Q: The target is a bacterial acyltransferase: MSRIFKGSLRLWYYSVGFLFLKIVGYVPSYNLRRWVYRLFGVRIGNKSHIYMGTEIRSPSNIQIGTGTSIGHGAILDGRGGLLIGNNVNFSTGVWIWTAEHVVNSGDFVVRREPVYIQDHVWCSARVTILPGVTIGEGAVVAAGAVVTKDVEPYTIVGGVPAKKIGERSKNLQYTIAQHLPMI

The starting minibinder is: DERRAALAEAFTDPSSPLGFIDQVAFDDDPELFDEFLDAAVAVAENDDDEEFDELRAIFMRGWRRKLQ

Computed backbone of the complex, before any changes:
């Protein structure tokens, strides 16, 4: 009985926090969004930007490096741990999941597995990344791809499920993202 | 201390973008708000992850208590 009541209170806390951060995600000032995200535990490196409309789960388990740009409407699911490196570029609508229900579980057990996005990765628009995936340094994920397995460094993957479709030059020169805060 | 006073107003004034902070975490615990304010001054002087972690810890104590 006591354990069941405490479980219900814990779910309520998560729902209130999630709703609050979702509302903050639509505030048109990045300086304010960043400050509040950090207050709830997101680690965000210098010169990184998270655009409007981003949903965040388990913010204290999310780390974002320096010079990283996360486009509008992202989902950053920290429930299984999420580490995004330096100089990563996410276009609009990139969704990263670190928790999922186990399909053949009679109790719909939640599986939680970390996602690692290495330095210099580029995810194009509307990419979905599933739990437990590591995307290697310098990899490119083509628009609309669903990444279900690790991606080797300096490869280009695409499709559903994502498969290798090419290789990327190791002589990368990134222009630091020069995105102005949405006011 | 002009900085401390400005921060206190920013966290309590309903017209401030951060004016919600006192109400959601601290308006029933002025001593905890003073701890938060000291930590906020420290972050304003040197914003690194360790200083911000202290600020967050104090906020989360107030936030969780008021949600219970």
């Amino acid at each position: 009985m006591s354990r069941i009541f405490k479980g219900s209170l814990r779910l309520w806390y998560y729902s209130v926090g999630f709703l609050f951060l979702k509302i903050v995600g639509y505030v048109p000032s990045y300086n304010l969004r960043r400050w509040v995200y950090r207050l709830f535990g997101v680690r965000i490196g210098n010169k990184s930007h998270i655009y409007m409309g981003t949903e965040i789960r388990s913010p204290s388990n999310i780390q974002i490096g320096t010079g990283t740009s996360i486009g509008h409407g992202a989902i950053l699911d920290g429930r299984g741990g999420l580490l995004i490196g330096n100089n990563v570029n996410f276009s609009t609508g990139v969704w990263i999941w670190t928790a999922e229900h186990v399909v053949n579980s009679g109790d719909f057990v939640v599986r939680r597995e970390p996602v690692y996005i290495q330095d210099h990765v580029w995810c194009s628009a509307r990419v979905t990344i599933l739990p437990g995936v590591t995307i290697g340094e310098g990899a490119v994920v083509a628009a609309g791809a669903v990444v279900t397995k690790d991606v080797e460094p300096y490869t280009i993957v695409g499709g559903v499920p994502a498969k290798k479709i090419g290789e990327r030059s190791k002589n990368l020169q990134y222009t630091i993202a020069q995105h102005l805060p949405m006011i | 201390d002009e900085r401390r006073a400005a921060l206190a107003e920013a966290f309590t004034d309903p017209s401030s973008p951060l004016g919600f902070i006192d109400q959601v975490a601290f308006d029933d615990d002025p001593e905890l708000f003073d701890e938060f304010l000291d930590a906020a001054v420290a972050v304003a002087e040197n914003d690194d992850d360790e200083e911000f972690d202290e600020l967050r810890a104090i906020f989360m104590r107030g936030w969780r208590r008021k949600l219970q």

A: All structures and outcomes here are computed predictions of the binding interface, not measurements.

Q: The first round is E51K. Binder Glu51, in helix 4, has no steady contact with the target. Is predicted binding stronger or weaker?

A: Stronger, so this variant becomes the template, the design that further substitutions build on. Lys51 makes no lasting contact either. Reversing one charge may help a very acidic binder, but the contacts do not explain the predicted gain.

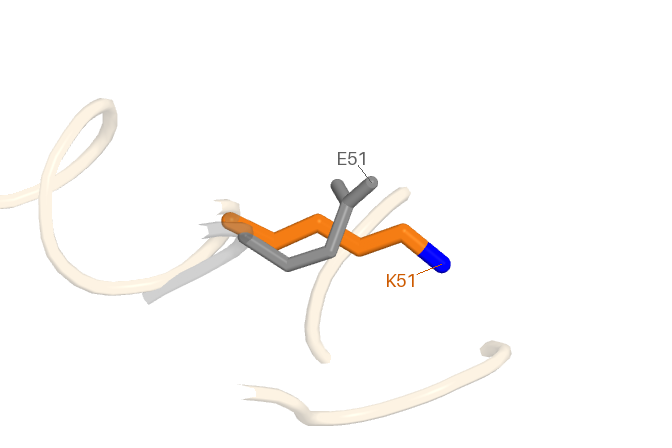
The E51K site, with the old side chain gray and the new one orange; target residues, when near enough to appear in a close-up, are blue. Throughout, dashed lines are the polar contacts of just the one model drawn; the text goes by what most predictions agree on, which may be fewer bonds.

Q: In helix 4, Trp63 rests against target Tyr13 and Phe40, and Leu67 against Tyr13. Can W63A with L67Y be regarded as beneficial?

A: No, the pair is predicted to be detrimental, and the template stays. The variant cannot be placed reliably on the target. Losing the large tryptophan ring plausibly leaves a hydrophobic gap, though the tyrosine may share the blame.

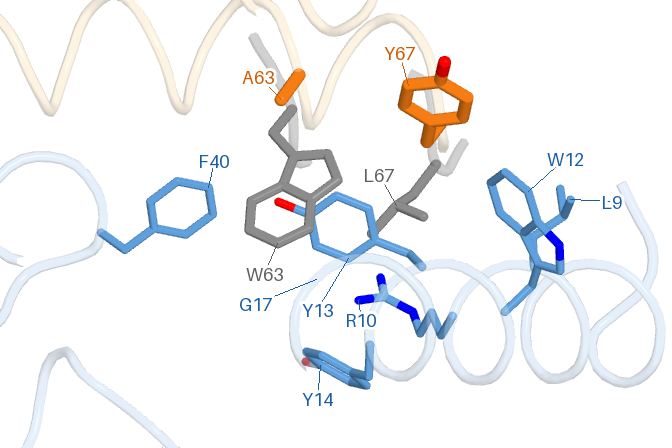
W63A and L67Y, with target residues including Arg10, Tyr13 and Phe40.

Q: Binder loop residue Asp47 forms a salt bridge with target Arg38. After D47Y, does the binder attach better?

A: No, it is expected to attach far less well, and its position becomes uncertain. Tyrosine is bulky and uncharged, so the lost pairing with Arg38 is a likely cause. Asp47 stays.

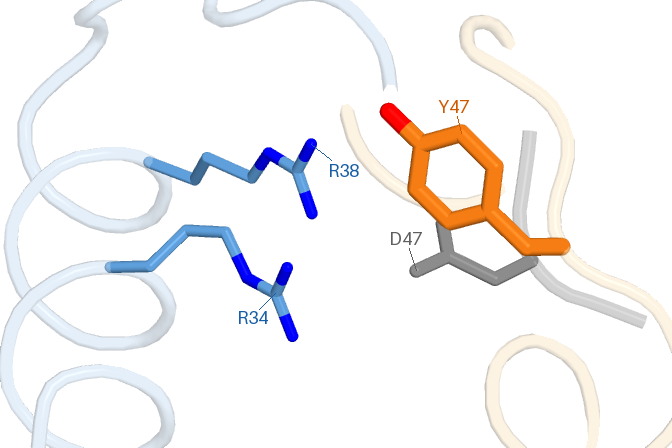
D47Y beside target Arg34 and Arg38.

Q: Next come F52M and L67A in helix 4. Phe52 lies against target Trp35, Arg38 and Leu39, and Leu67 against Tyr13. Stronger or weaker?

A: Stronger in the prediction, and both join the template. Met52 keeps Arg38 and Leu39 but gives up Trp35, while Ala67 still meets Tyr13. Flexible methionine or compact alanine may let the helix settle more comfortably, but their effects cannot be separated.

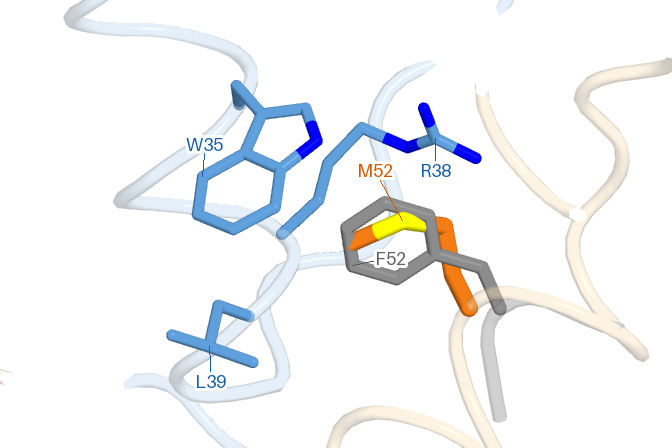
F52M with target Trp35, Arg38 and Leu39.

Q: Pro17 in helix 2 grazes target Phe20, Val27 and Leu32, while Asp34 in helix 3 has no consistent target partner. Are P17I and D34E together beneficial?

A: No, they are computed to be highly detrimental, and the pair is dropped. No dependable binding arrangement emerges. Replacing proline changes backbone flexibility and glutamate lengthens an acidic side chain, but such sparse contacts do not reveal the cause.

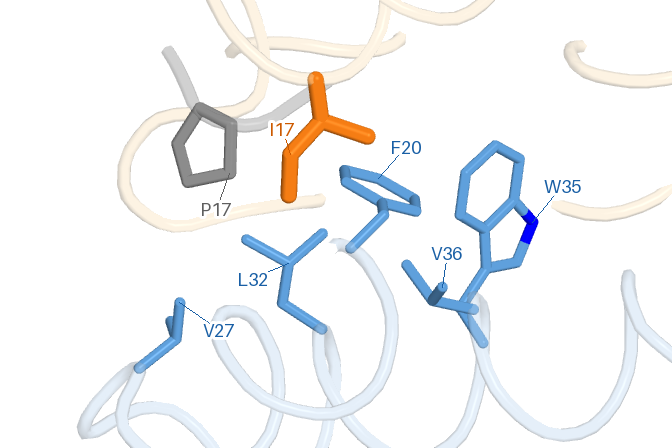
P17I among target residues including Phe20, Val27 and Leu32.

Q: The binder's Phe20, in helix 2, contacts target Val16 and Phe20. Its Arg56, in helix 4, lies along target Leu39, Phe40 and Gly41. Does it attach better after F20R and R56I?

A: No, modelled attachment is far poorer, with no clear placement, so the template holds. Arginine probably suits the greasy patch badly, and short, branched isoleucine may not span the surface Arg56 covers. Either could be responsible.

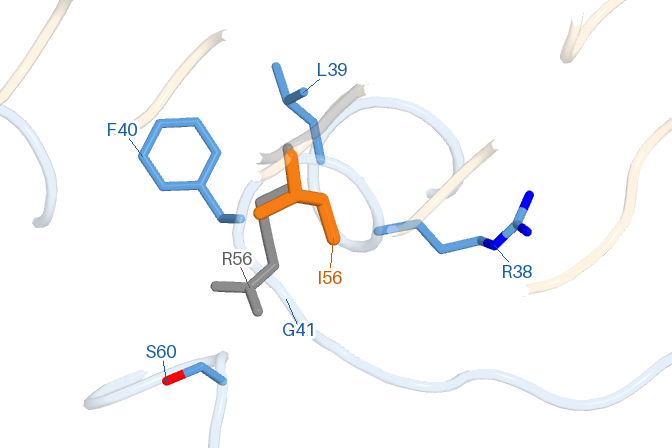
R56I overlaid on the template's pose, near target Leu39, Phe40 and Gly41.

Q: Met60 in helix 4 has no stable target contact in the current template. Is binding stronger or weaker with M60R?

A: Weaker, by prediction, so methionine stays. Arg60 finds no steady partner on the target either, leaving the loss unexplained by contacts. One possibility is repulsion from other arginines along the same helix.

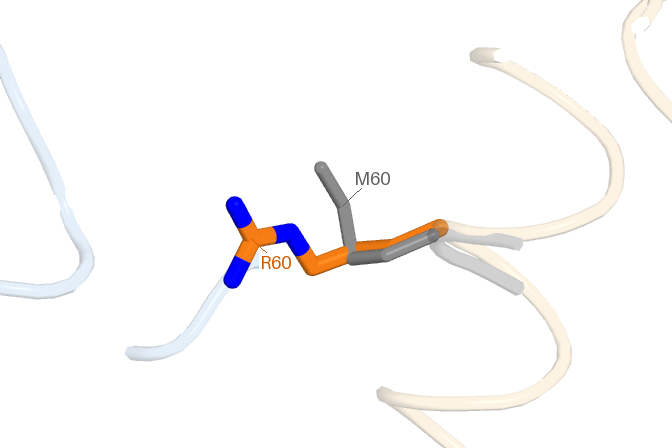
M60R, with no target residue close enough to draw.

Q: In helix 2, Leu18 sits against target Leu32 and Trp35, and Phe20 against target Val16 and Phe20. Can L18Y with F20L be considered beneficial?

A: No, the predicted effect is severely detrimental, and neither is kept. The binder has no well-defined position. Tyrosine may crowd one site while leucine underfills the other, which would suggest that shape matters here as well as hydrophobicity.

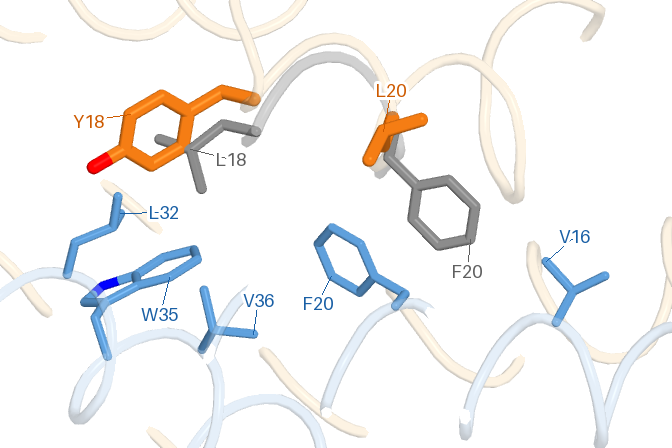
L18Y and F20L overlaid on the template's pose, near target Val16, Phe20, Leu32 and Trp35.

Q: Phe36 in helix 3 brushes target Trp35 and Leu39. Does the binder attach better after F36M?

A: No, it is predicted to attach much less well, with no trustworthy placement, so Phe36 stays. Such light contact hardly explains so large a loss. The rigid ring may brace the binder's own helices in a way methionine cannot.

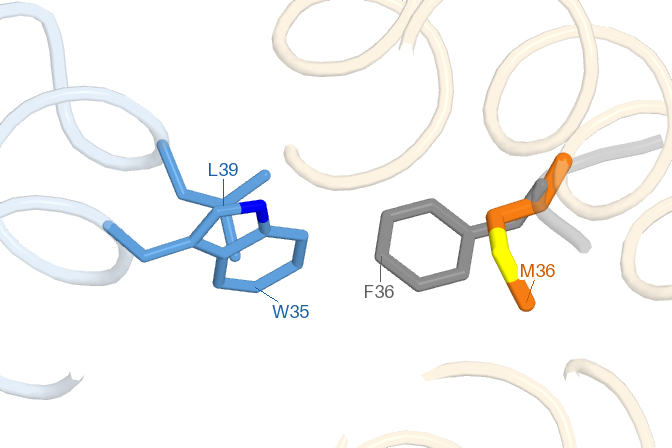
F36M beside target Trp35 and Leu39.

Q: F36W changes that same residue, together with R56P, where the arginine contacts target Leu39, Phe40 and Gly41. Stronger or weaker?

A: Far weaker as modelled, and the template is unchanged. The complex is too uncertain to assign new contacts. Proline lacks the backbone hydrogen a helix needs and may distort helix 4, while tryptophan may overfill a space suited to phenylalanine.

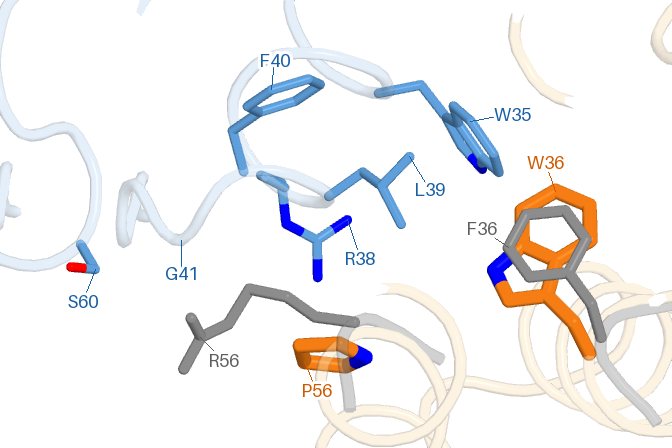
R56P and F36W overlaid on the template's pose, near target Trp35, Leu39, Phe40 and Gly41.

Q: In helix 4, Asp49 forms salt bridges with target Arg38 and Arg43, and Met52 leans on Arg38 and Leu39. Are D49W and M52I beneficial for engaging the target?

A: No, they are predicted to be very detrimental and are discarded. No reliable binding position remains. Tryptophan cannot replace the two charge pairings, which is a likely cause, and isoleucine may also fit less readily than methionine.

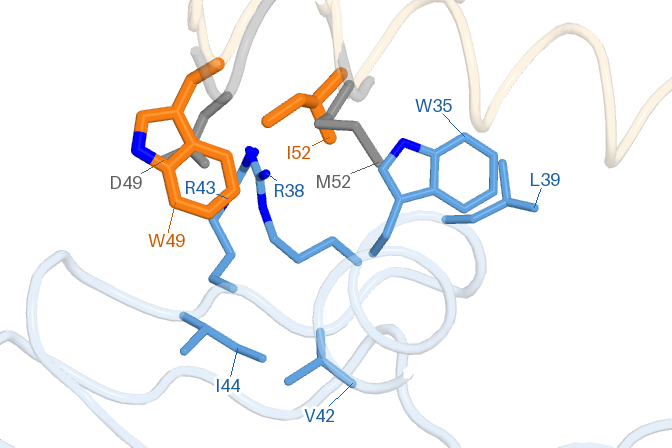
D49W and M52I overlaid on the template's pose, near target Arg38, Leu39 and Arg43.

Q: Ala5 in helix 1 makes no regular contact with the target. Does the binder attach better after A5E?

A: No, about as before in the prediction, so Ala5 is retained. Glu5 also has no steady partner, and its charge probably lies too far from the interface to matter.

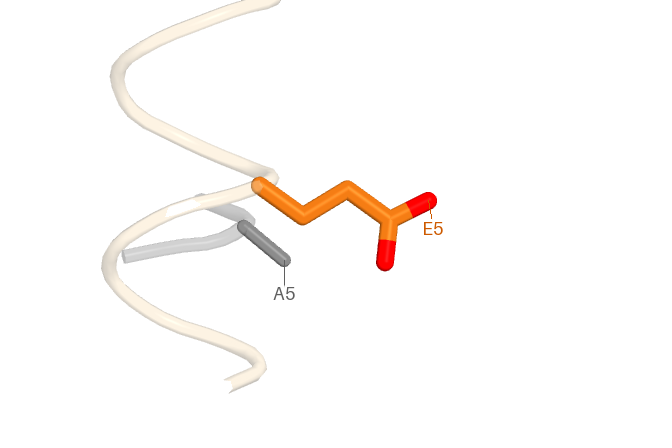
A5E, with no target residue near enough to show.

Q: Asp22 in helix 2 also lacks a persistent target contact. Is the D22Y variant's binding stronger or weaker?

A: Stronger, as computed, and Tyr22 enters the template. It gains no steady contact that would account for this. Any benefit may be indirect, through reduced negative charge or the way helix 2 is held.

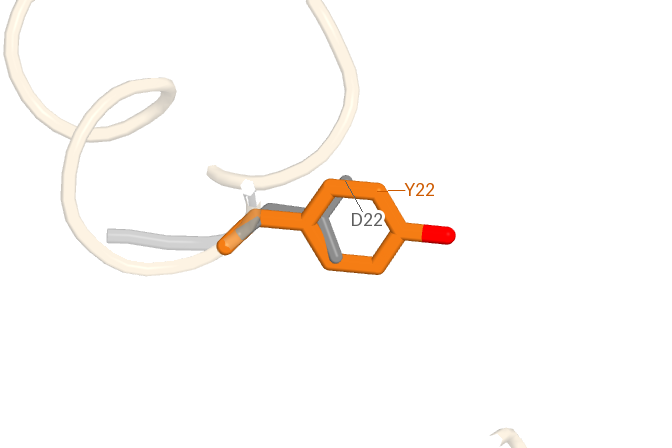
D22Y, with no target residue within drawing range.

Q: Binder Phe20 meets target Val16 and Phe20, while Phe59 in helix 4 covers target Leu39 and Phe40. Can F20L with F59V be regarded as beneficial?

A: No, the pair is predicted to be strongly detrimental, so both phenylalanines stay. The variant settles into no convincing position. Two smaller side chains probably leave hydrophobic gaps, though neither substitution can be blamed alone.

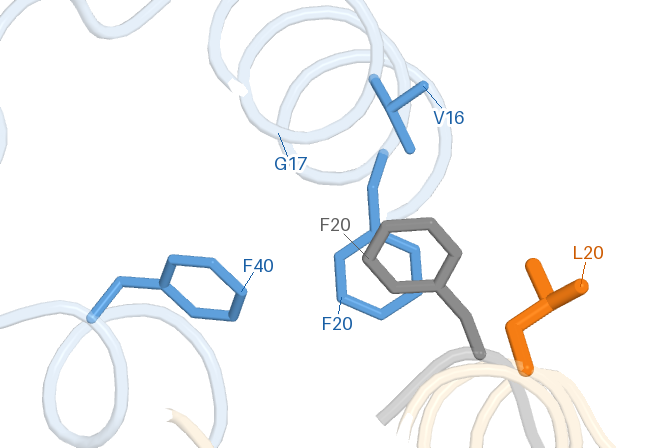
F20L with target Val16, Gly17, Phe20 and Phe40.

Q: Binder Pro17 now just skims target Phe20, and loop residue Asp48 lightly touches target Arg38. Does the binder attach better after P17I and D48T?

A: Yes, it is predicted to attach better, and both are kept. Ile17 nestles against target Val24, while Thr48 still only grazes Arg38. The added hydrophobic contact may help, though neither substitution is tested alone. Since Ile17 is tolerated here, its earlier setback may reflect D34E or the different template.

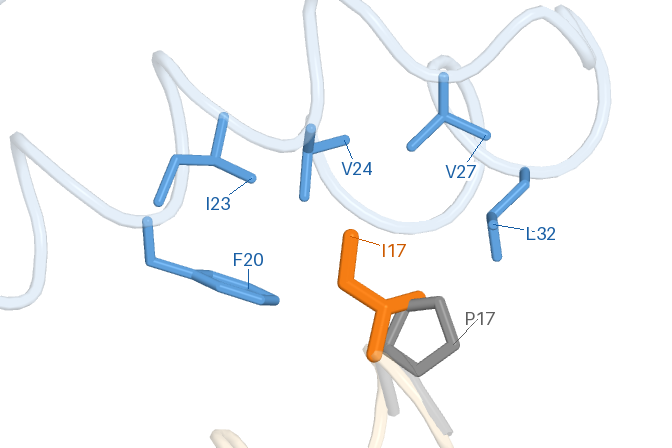
P17I among target residues including Phe20, Ile23 and Val24.

Q: Which design is best overall?

A: The one carrying P17I, D22Y, D48T, E51K, F52M and L67A, which is predicted to bind far better than the start, with a confidently modelled interface. Its sequence is: DERRAALAEAFTDPSSILGFIYQVAFDDDPELFDEFLDAAVAVAENDTDEKMDELRAIFMRGWRRKAQ

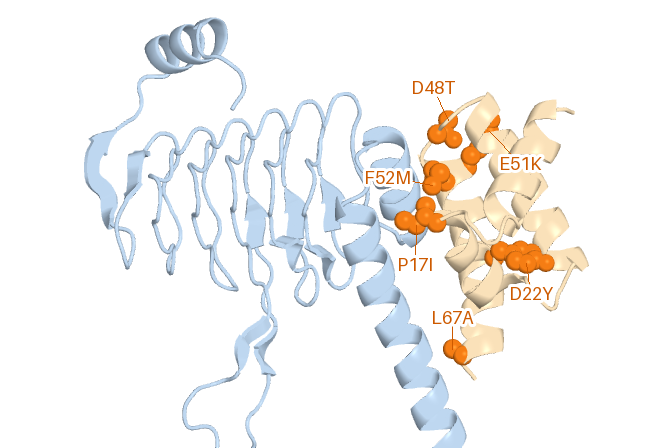
The whole final complex, with the target pale blue, the binder pale orange and the side chains that differ from the start as orange spheres.

Q: What does this target want from a binder?

A: The predictions favor closely fitting hydrophobic side chains along binder helices 2 and 4. Aromatic Phe20, Phe59 and Trp63 cover the target surface around Tyr13, Val16, Phe20, Leu39 and Phe40. They are supported by the binder's aliphatic Ile17, Leu18, Ile21 and Leu55, flexible Met52 and long Arg56, while position 36 in helix 3 favors phenylalanine. Beside this patch, acidic binder residues at 47, 49 and 53 pair with target Arg38 and Arg43.

The predictions disfavor removing the charge at 47 or 49, shrinking the aromatic residues, adding charge or excess bulk to the hydrophobic face, and putting proline in helix 4, although most of that evidence comes from paired substitutions.